Substitutions in a nanobody against an archaeal oxidoreductase

The target is pyridine nucleotide-disulfide oxidoreductase from a Thermoplasmata archaeon.

Target sequence: MVVEKKEAISIIVYDNHFDKLMMPMIVAQGALAMGWEVNIFYTFFGLQGLMRKRNPKLPGMFRFFTGMIQKKMAKQKVMSYKEFMRSNIEMGAHIWACNMSMEMMGWKKKDMFEGVKVAGVAKYLDMSADASINLAFG

Starting nanobody, numbered sequentially along the chain: QVQLQESGGGLVQAGGSLRLSCVASGRTSSILSMVWFRQAPGKERKFVAAILPFFDLYAESVKGRFTISRDNAKNTVHLQMNSLKPEDTAVYYCHSIVRLSGEQYWGKGTQVTVSS

Folding the sequences together gives this model.
Amino acid sequence: MVVEKKEAISIIVYDNHFDKLMMPMIVAQGALAMGWEVNIFYTFFGLQGLMRKRNPKLPGMFRFFTGMIQKKMAKQKVMSYKEFMRSNIEMGAHIWACNMSMEMMGWKKKDMFEGVKVAGVAKYLDMSADASINLAFG
Amino acid sequence: QVQLQESGGGLVQAGGSLRLSCVASGRTSSILSMVWFRQAPGKERKFVAAILPFFDLYAESVKGRFTISRDNAKNTVHLQMNSLKPEDTAVYYCHSIVRLSGEQYWGKGTQVTVSS
């Protein structure tokens, strides 16, 4: 028997730094485990986090490591984020790309993770009005 | 389709231990997560612990006392419950989320009763 979800979380992401992109992934996976509906809306610089071939910006502290160590750590963090994103989509998270931001950046849905949907601000507002928790990362 | 069956519940004295099991059957290769919830009489169902693709998660009330683990060879998830308190008395439910559809499946539950 499938139980309908009672709680919802709405998240807006508008920053492309690793920490700002990764925290929504952790929160989303926890919420999904708790039986919540999860909606994440990506806009402006956050939209970069939906691109399969682009990488989150790494925190400046990585500049203190040697080149090879620095590169290995950065690669591991980037791979973890993309795997996390795919996992959340597979678990039923609703991932929304802002259509206006896509037009401004020249980015297309075909270049984004499988399962990403396109919507405008009106959809984000609908999600947020019905959500028990609203979070912003940027 | 996924079916979940809990076992291992029972009556135990405060301070004691129990080990719950949840056996999954059917299309088990599609399972992404296994989660334990509990429901005390007259209360809403509450999250207890989860095995997720990238981390395990525990409710604050059970952290340090309960341990969730997986036996992939037997499609079984266990909940080791130590230092049990009367407040842990509830029906414990196993729950799963499946790949691609996000559909949720529940077991029928197993009763845990902790006497003082």
């Amino acid at each position: 028997m499938v139980v309908e979800k009672k709680e919802a979380i709405s998240i807006i992401v508008y920053d492309n730094h690793f920490d700002k992109l990764m925290m929504p992934m952790i929160v989303a996976q926890g919420a999904l485990a708790m039986g919540w509906e999860v909606n994440i809306f990506y806009t402006f610089f956050g939209l970069q986090g939906l691109m399969r071939k682009r990488n989150p910006k790494l925190p400046g502290m990585f500049r203190f490591f040697t080149g090879m160590i620095q590169k290995k750590m950065a690669k591991q963090k980037v791979m973890s984020y993309k795997e996390f994103m795919r996992s959340n989509i597979e678990m039923g998270a609703h991932i929304w790309a802002c259509n206006m931001s896509m037009e401004m950046m020249g980015w297309k849905k075909k270049d984004m993770f499988e399962g990403v949907k396109v919507a405008g601000v009106a959809k984000y507002l609908d999600m947020s009005a019905d959500a028990s928790i609203n979070l912003a990362f940027g | 389709q996924v079916q979940l069956q809990e076992s291992g519940g029972g009556l135990v004295q405060a301070g004691g231990s129990l080990r719950l099991s949840c056996v999954a059957s059917g299309r088990t290769s599609s399972i992404l997560s296994m989660v334990w919830f509990r429901q005390a009489p007259g209360k809403e169902r509450k999250f207890v612990a989860a095995i997720l693709p990238f981390f395990d998660l525990y409710a604050e009330s059970v952290k340090g006392r309960f341990t969730i683990s997986r036996d992939n060879a037997k499609n079984t998830v266990h909940l080791q419950m130590n230092s049990l308190k009367p407040e842990d008395t509830a029906v414990y439910y196993c729950h799963s989320i499946v790949r691609l559809s996000g559909e949720q499946y529940w077991g029928k539950g197993t009763q845990v009763t902790v006497s003082s």

All structures and binding outcomes here are computational estimates, and none has been measured.

Introduce S33R into the binder's CDR1 and what you get is a steep decline in predicted binding. The serine only grazes target M91, and with arginine the complex cannot be modelled reliably. A long, charged side chain probably has no room there. The starting sequence remains the working design.

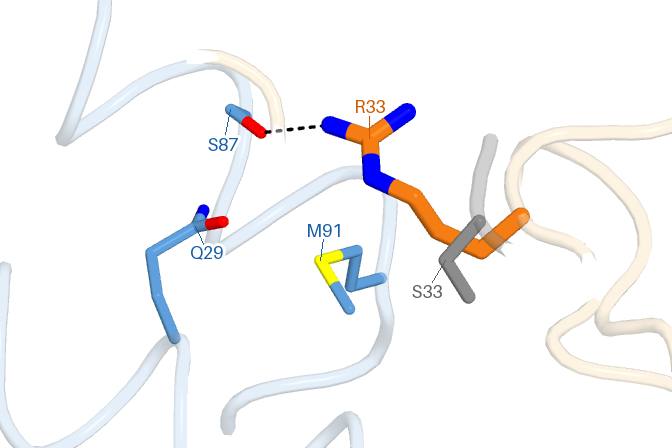
S33R, with the old side chain in gray, the new one in orange, and target Q29, S87 and M91 in blue. Throughout, dashed lines are the polar contacts of just the one model drawn; the text follows the consensus of the predictions, so the two can differ.

With F54R/I97G, the binder is predicted to fall far short of the working design. In CDR2, F54 lies against target E83, F84 and S87, while I97 in CDR3 rests on target M91. The variant has no dependable pose. Both substitutions remove hydrophobic packing groups, and this step cannot separate their costs.

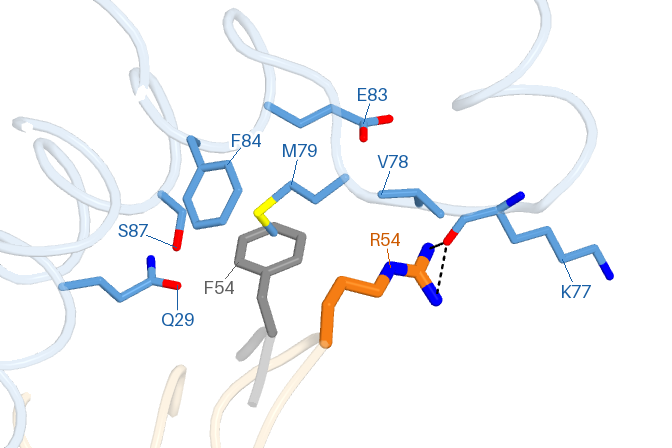
F54R, with target residues including Q29, E83, F84 and S87.

With P53A, the modelled association seems to deteriorate sharply. This CDR2 proline sits against target Q29 and M91, and the alanine variant finds no clear placement. Alanine offers less surface and frees a backbone that the ring constrained, and either could matter.

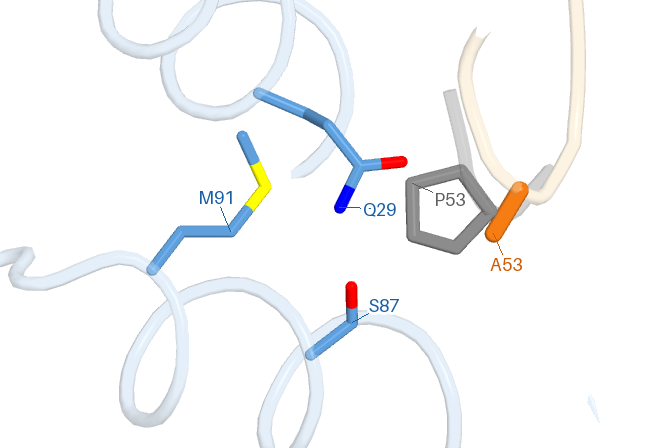
P53A beside target Q29, S87 and M91.

L52S on the binder takes predicted binding far below the working design. The leucine, also in CDR2, covers target Q29 and A33. Where serine would sit is uncertain, but it is probably too short and polar to replace that packing.

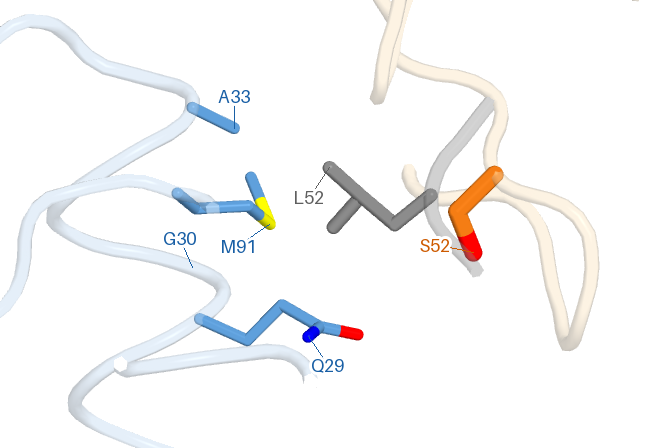
L52S laid onto the earlier design's pose, with target Q29, G30, A33 and M91.

The E103Q variant's computed binding parallels that of the working design. Neither side chain at this CDR3 position keeps a contact with the target, which is presumably why removing the charge matters so little. The substitution is not kept.

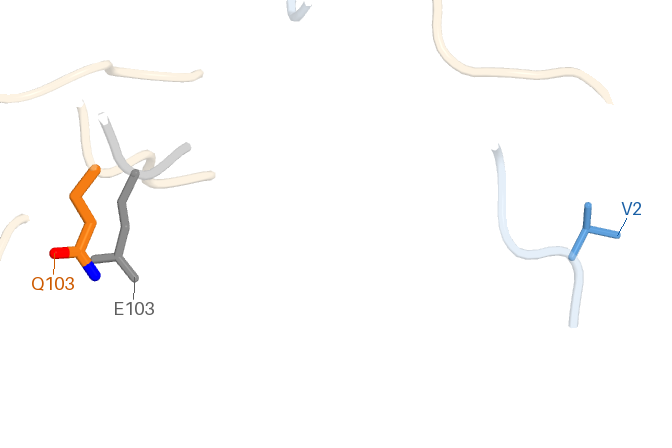
E103Q, shown with target V2.

With F54Y, predicted binding weakens. Tyrosine retains the ring that meets target E83, F84 and S87, yet the pose becomes uncertain. The added hydroxyl may crowd the site, or be buried without a hydrogen-bond partner.

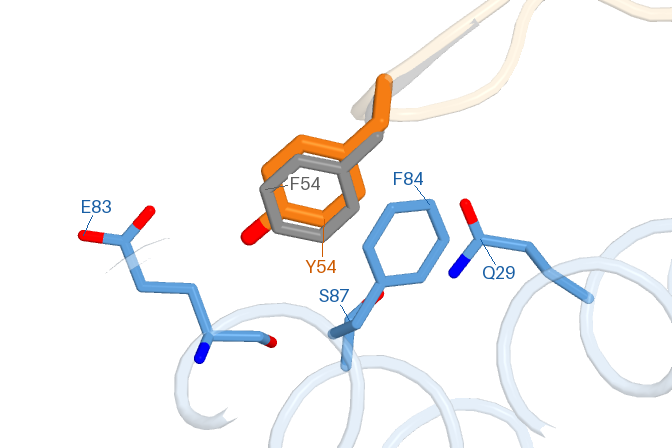
F54Y beside target Q29, E83, F84 and S87.

Introduce P53G and you get a large drop in expected binding. Glycine has no side chain to put against target Q29 and M91, and no convincing pose emerges. As with alanine, lost packing and a looser loop are both plausible causes.

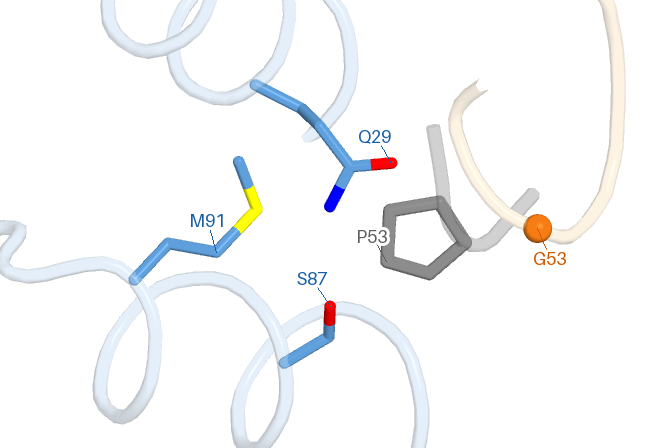
P53G laid onto the earlier design's pose, with target Q29, S87 and M91.

Carrying A50W, the binder is predicted to underperform the working design by a wide margin. This CDR2 alanine makes only glancing contact with target A33, and the tryptophan variant cannot be placed with confidence. Light contact need not mean spare room, and the indole probably does not fit.

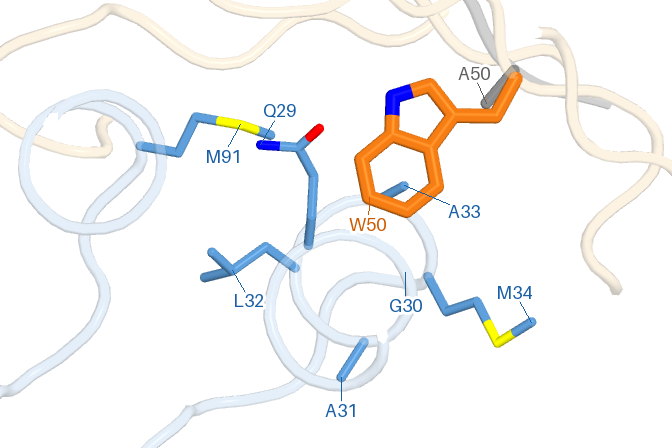
A50W laid onto the earlier design's pose, with target Q29 through M34 and M91.

With L52D, the computed association appears to deteriorate badly. Aspartate replaces the leucine that lies on target Q29 and A33, and the binding mode is left unresolved. Like serine, it gives up nonpolar surface, and burying a carboxylate would likely add a penalty of its own.

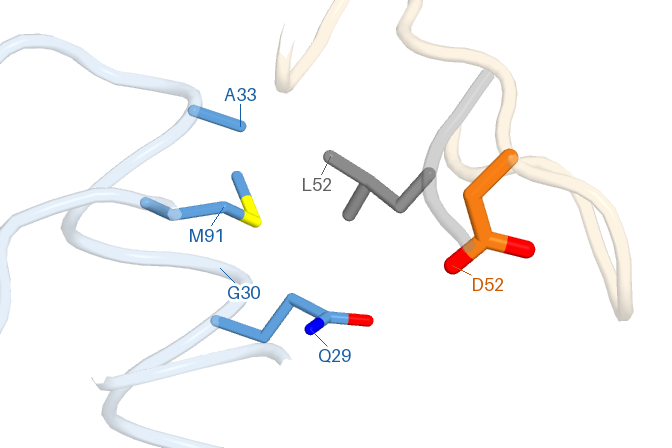
L52D laid onto the earlier design's pose, with target Q29, G30, A33 and M91.

A50D/F54Y on the binder sends predicted binding far below the working design. It puts a charge where alanine brushed target A33 and a hydroxyl on the ring that met target E83, F84 and S87. No trustworthy pose results. F54Y alone costs less, so the aspartate probably adds harm.

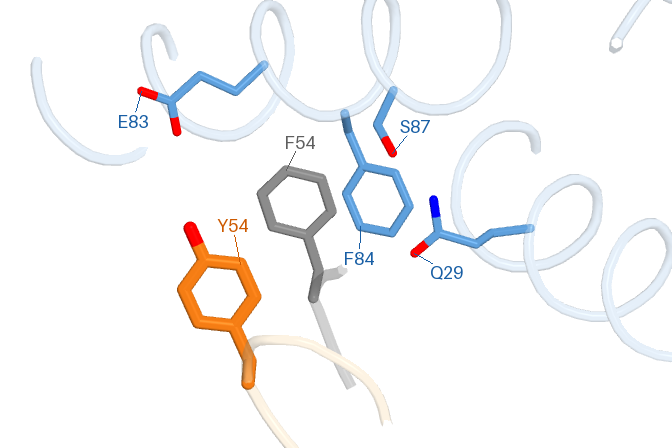
F54Y from the double variant, laid onto the earlier design's pose, with target Q29, E83, F84 and S87.

The P53V/L100E variant's modelled binding falls short of the working design's. Valine replaces the proline on target Q29 and M91, and glutamate replaces a CDR3 leucine that skims target E90. Loss of the ring or repulsion between the glutamates could be responsible, but the changes come together and the geometry is uncertain.

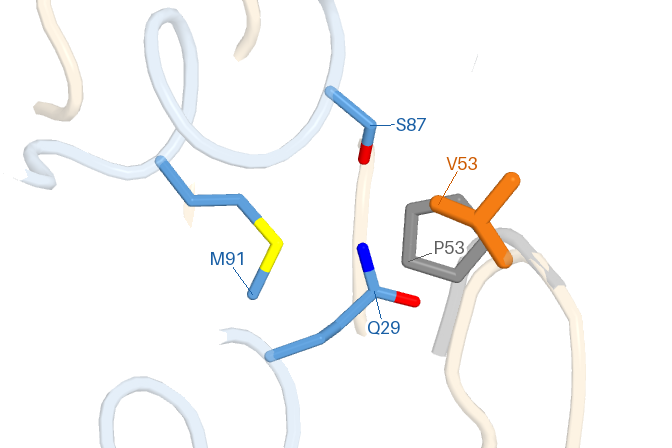
P53V beside target Q29, S87 and M91.

With L32F in the binder's CDR1, binding is expected to weaken. Leucine fits against target E90 and M91, whereas the phenylalanine variant has no well-defined pose. Both are hydrophobic, so size or shape is the likelier problem.

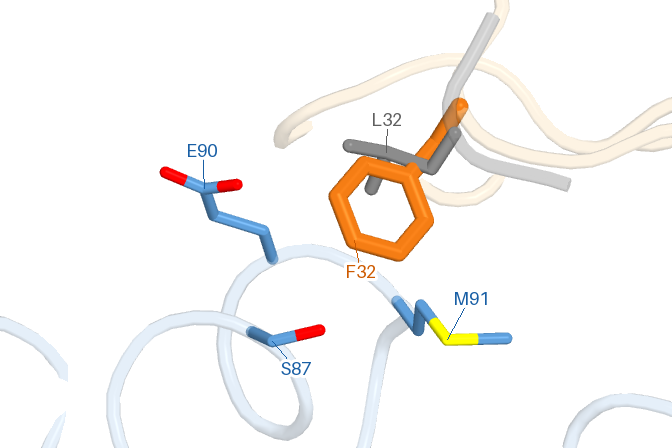
Binder L32F beside target S87, E90 and M91.

Introduce P53H and the result is a decline in predicted binding. There is no reliable picture of how histidine would meet target Q29 and M91. Alanine, glycine and histidine each do worse on their own, which suggests that proline's particular geometry matters. The working design is still the starting sequence.

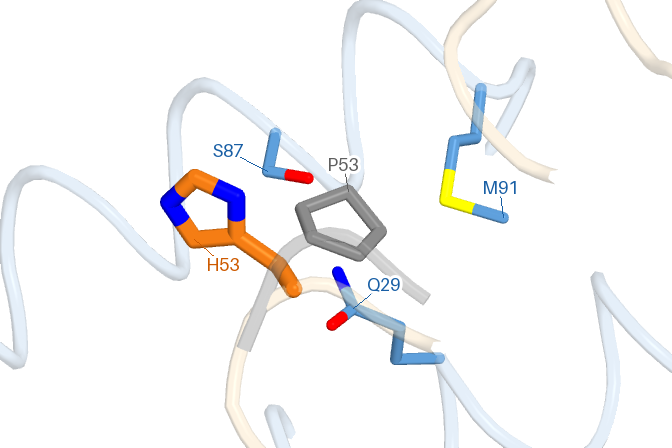
P53H beside target Q29, S87 and M91.

Given F55W, the binder is predicted to outperform the working design. The CDR2 phenylalanine lies against target I26, Q29 and F84. Tryptophan keeps the packing on I26 and F84 and forms a hydrogen bond to Q29. An indole combines a broad aromatic face with an NH donor, which plausibly suits a hydrophobic patch bordered by a glutamine. F55W is carried forward.

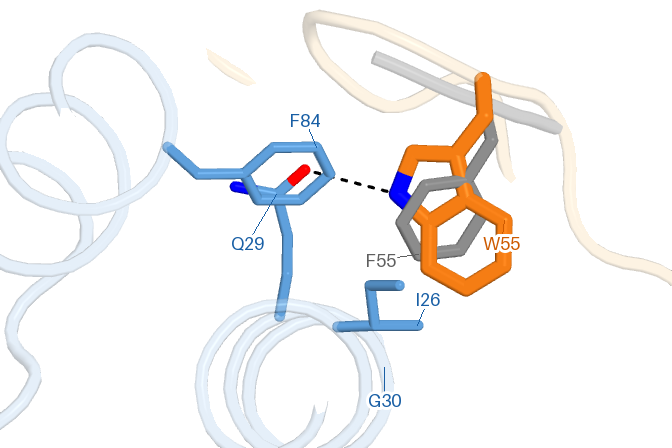
F55W beside target I26, Q29, G30 and F84.

With S101G/Q104R in CDR3, the modelled association seems to improve further. Binder position 101 only brushes target E90 and G92, whether it is serine or glycine. Binder Q104 has no lasting contact, but the longer arginine reaches the backbone of target L32 and hydrogen-bonds to it. That bond is an attractive explanation, although glycine may also help the loop settle, and neither substitution is tested alone. Both join the working design.

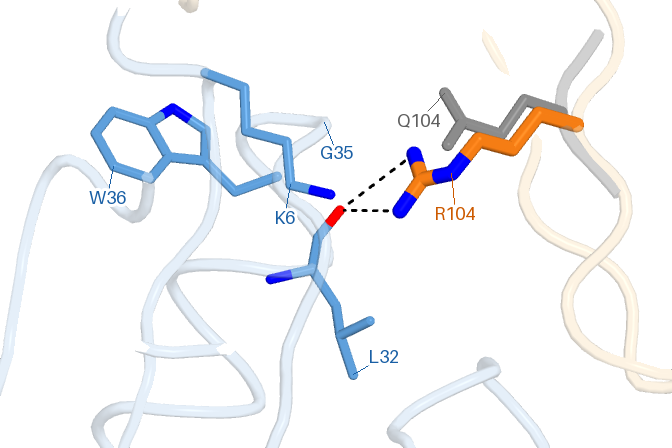
Q104R beside target K6, L32, G35 and W36.

F54V on the binder brings predicted binding down relative to the updated working design. Valine still meets target E83 and F84, and its backbone hydrogen-bonds to target Q29, but the contact with target S87 is gone. The new bond apparently does not make up for the ring's wider coverage, and phenylalanine stays.

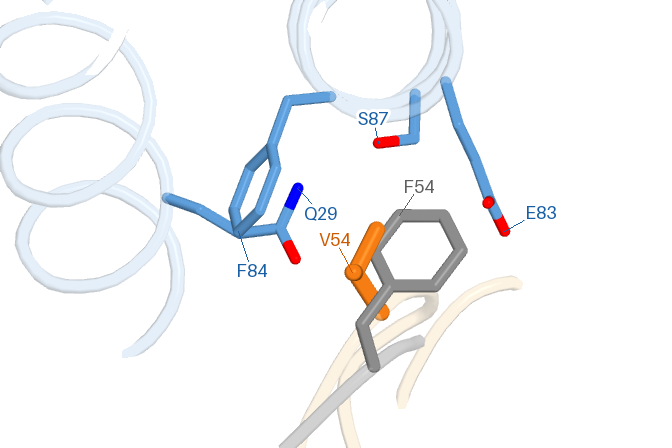
F54V beside target Q29, E83, F84 and S87.

The F54M/V98E variant's computed binding lags far behind the working design's. Methionine lies against target Q29, E83 and F84 and makes a backbone hydrogen bond to Q29, but it too loses target S87. In CDR3, V98 lightly touches target E90, and the glutamate grazes both E90 and M91, possibly bringing like charges together.

There are shifts elsewhere too. Binder F47 loses its packing on target A33, and binder P53 its packing on target Q29. Binder L100 gains a main-chain hydrogen bond with target E90, and binder E44 is no longer close to the like charge of target E7, but these apparently do not compensate. The loss cannot be assigned to either substitution, and neither is kept.

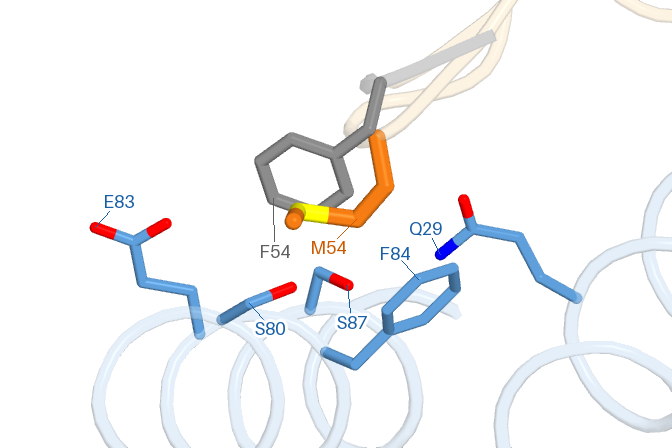
F54M beside target Q29, S80, E83, F84 and S87.

With S33A in the binder, predicted binding improves. Alanine just grazes target M91, as serine does, so the contacts do not explain the gain. A small, nonpolar side chain may simply suit this spot, which would also fit the poor result with arginine. S33A is kept.

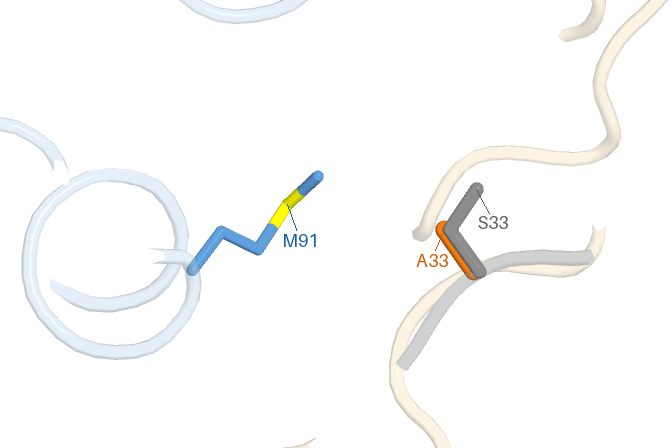
Binder S33A beside target M91.

The best design overall is S33A/F55W/S101G/Q104R. It has a confidently modelled interface and is predicted to bind far better than the starting nanobody.

Final sequence: QVQLQESGGGLVQAGGSLRLSCVASGRTSSILAMVWFRQAPGKERKFVAAILPFWDLYAESVKGRFTISRDNAKNTVHLQMNSLKPEDTAVYYCHSIVRLGGERYWGKGTQVTVSS

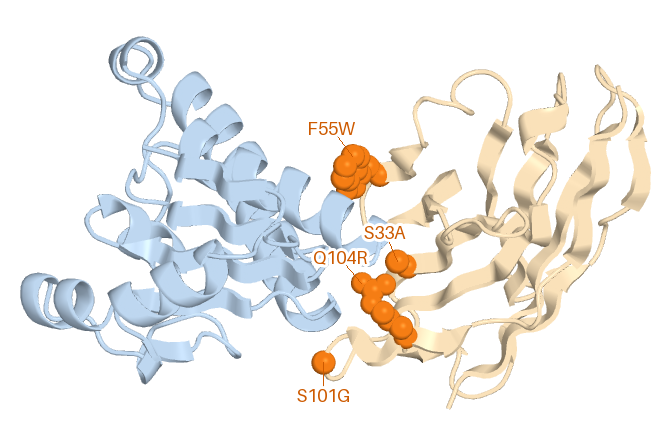
The whole final complex, with the target in pale blue, the binder in pale orange and the side chains that differ from the start as orange spheres.

The predictions favor a closely fitted, mostly hydrophobic surface laid across the target's helices, with CDR2 at its center. That means leucine at binder position 52 against target Q29 and A33, proline at 53 against target Q29, S87 and M91, and phenylalanine at 54 across target E83, F84 and S87. At binder position 55 they favor tryptophan, which covers target I26 and F84 while hydrogen-bonding to Q29. Nearby in the binder, leucine is preferred to phenylalanine at 32, and alanine does best among the residues tried at 33 and 50.

The model adds contacts that no step tests in isolation. Binder F37 and F47 in the framework rest on target M34, binder L57 on target G30, and binder I97 on target M91. CDR3 also supplies polar links: R99 forms a salt bridge with target E90, G102 makes a main-chain hydrogen bond with the same residue, and R104 bonds to the backbone of target L32.

On the binder, the predictions argue against bulky or charged residues at 33 and 50, short polar ones at 52, and replacing P53 or F54, even by a change as modest as phenylalanine to tyrosine. More tentatively, since the evidence comes from paired substitutions, they also disfavor acidic side chains near target E90.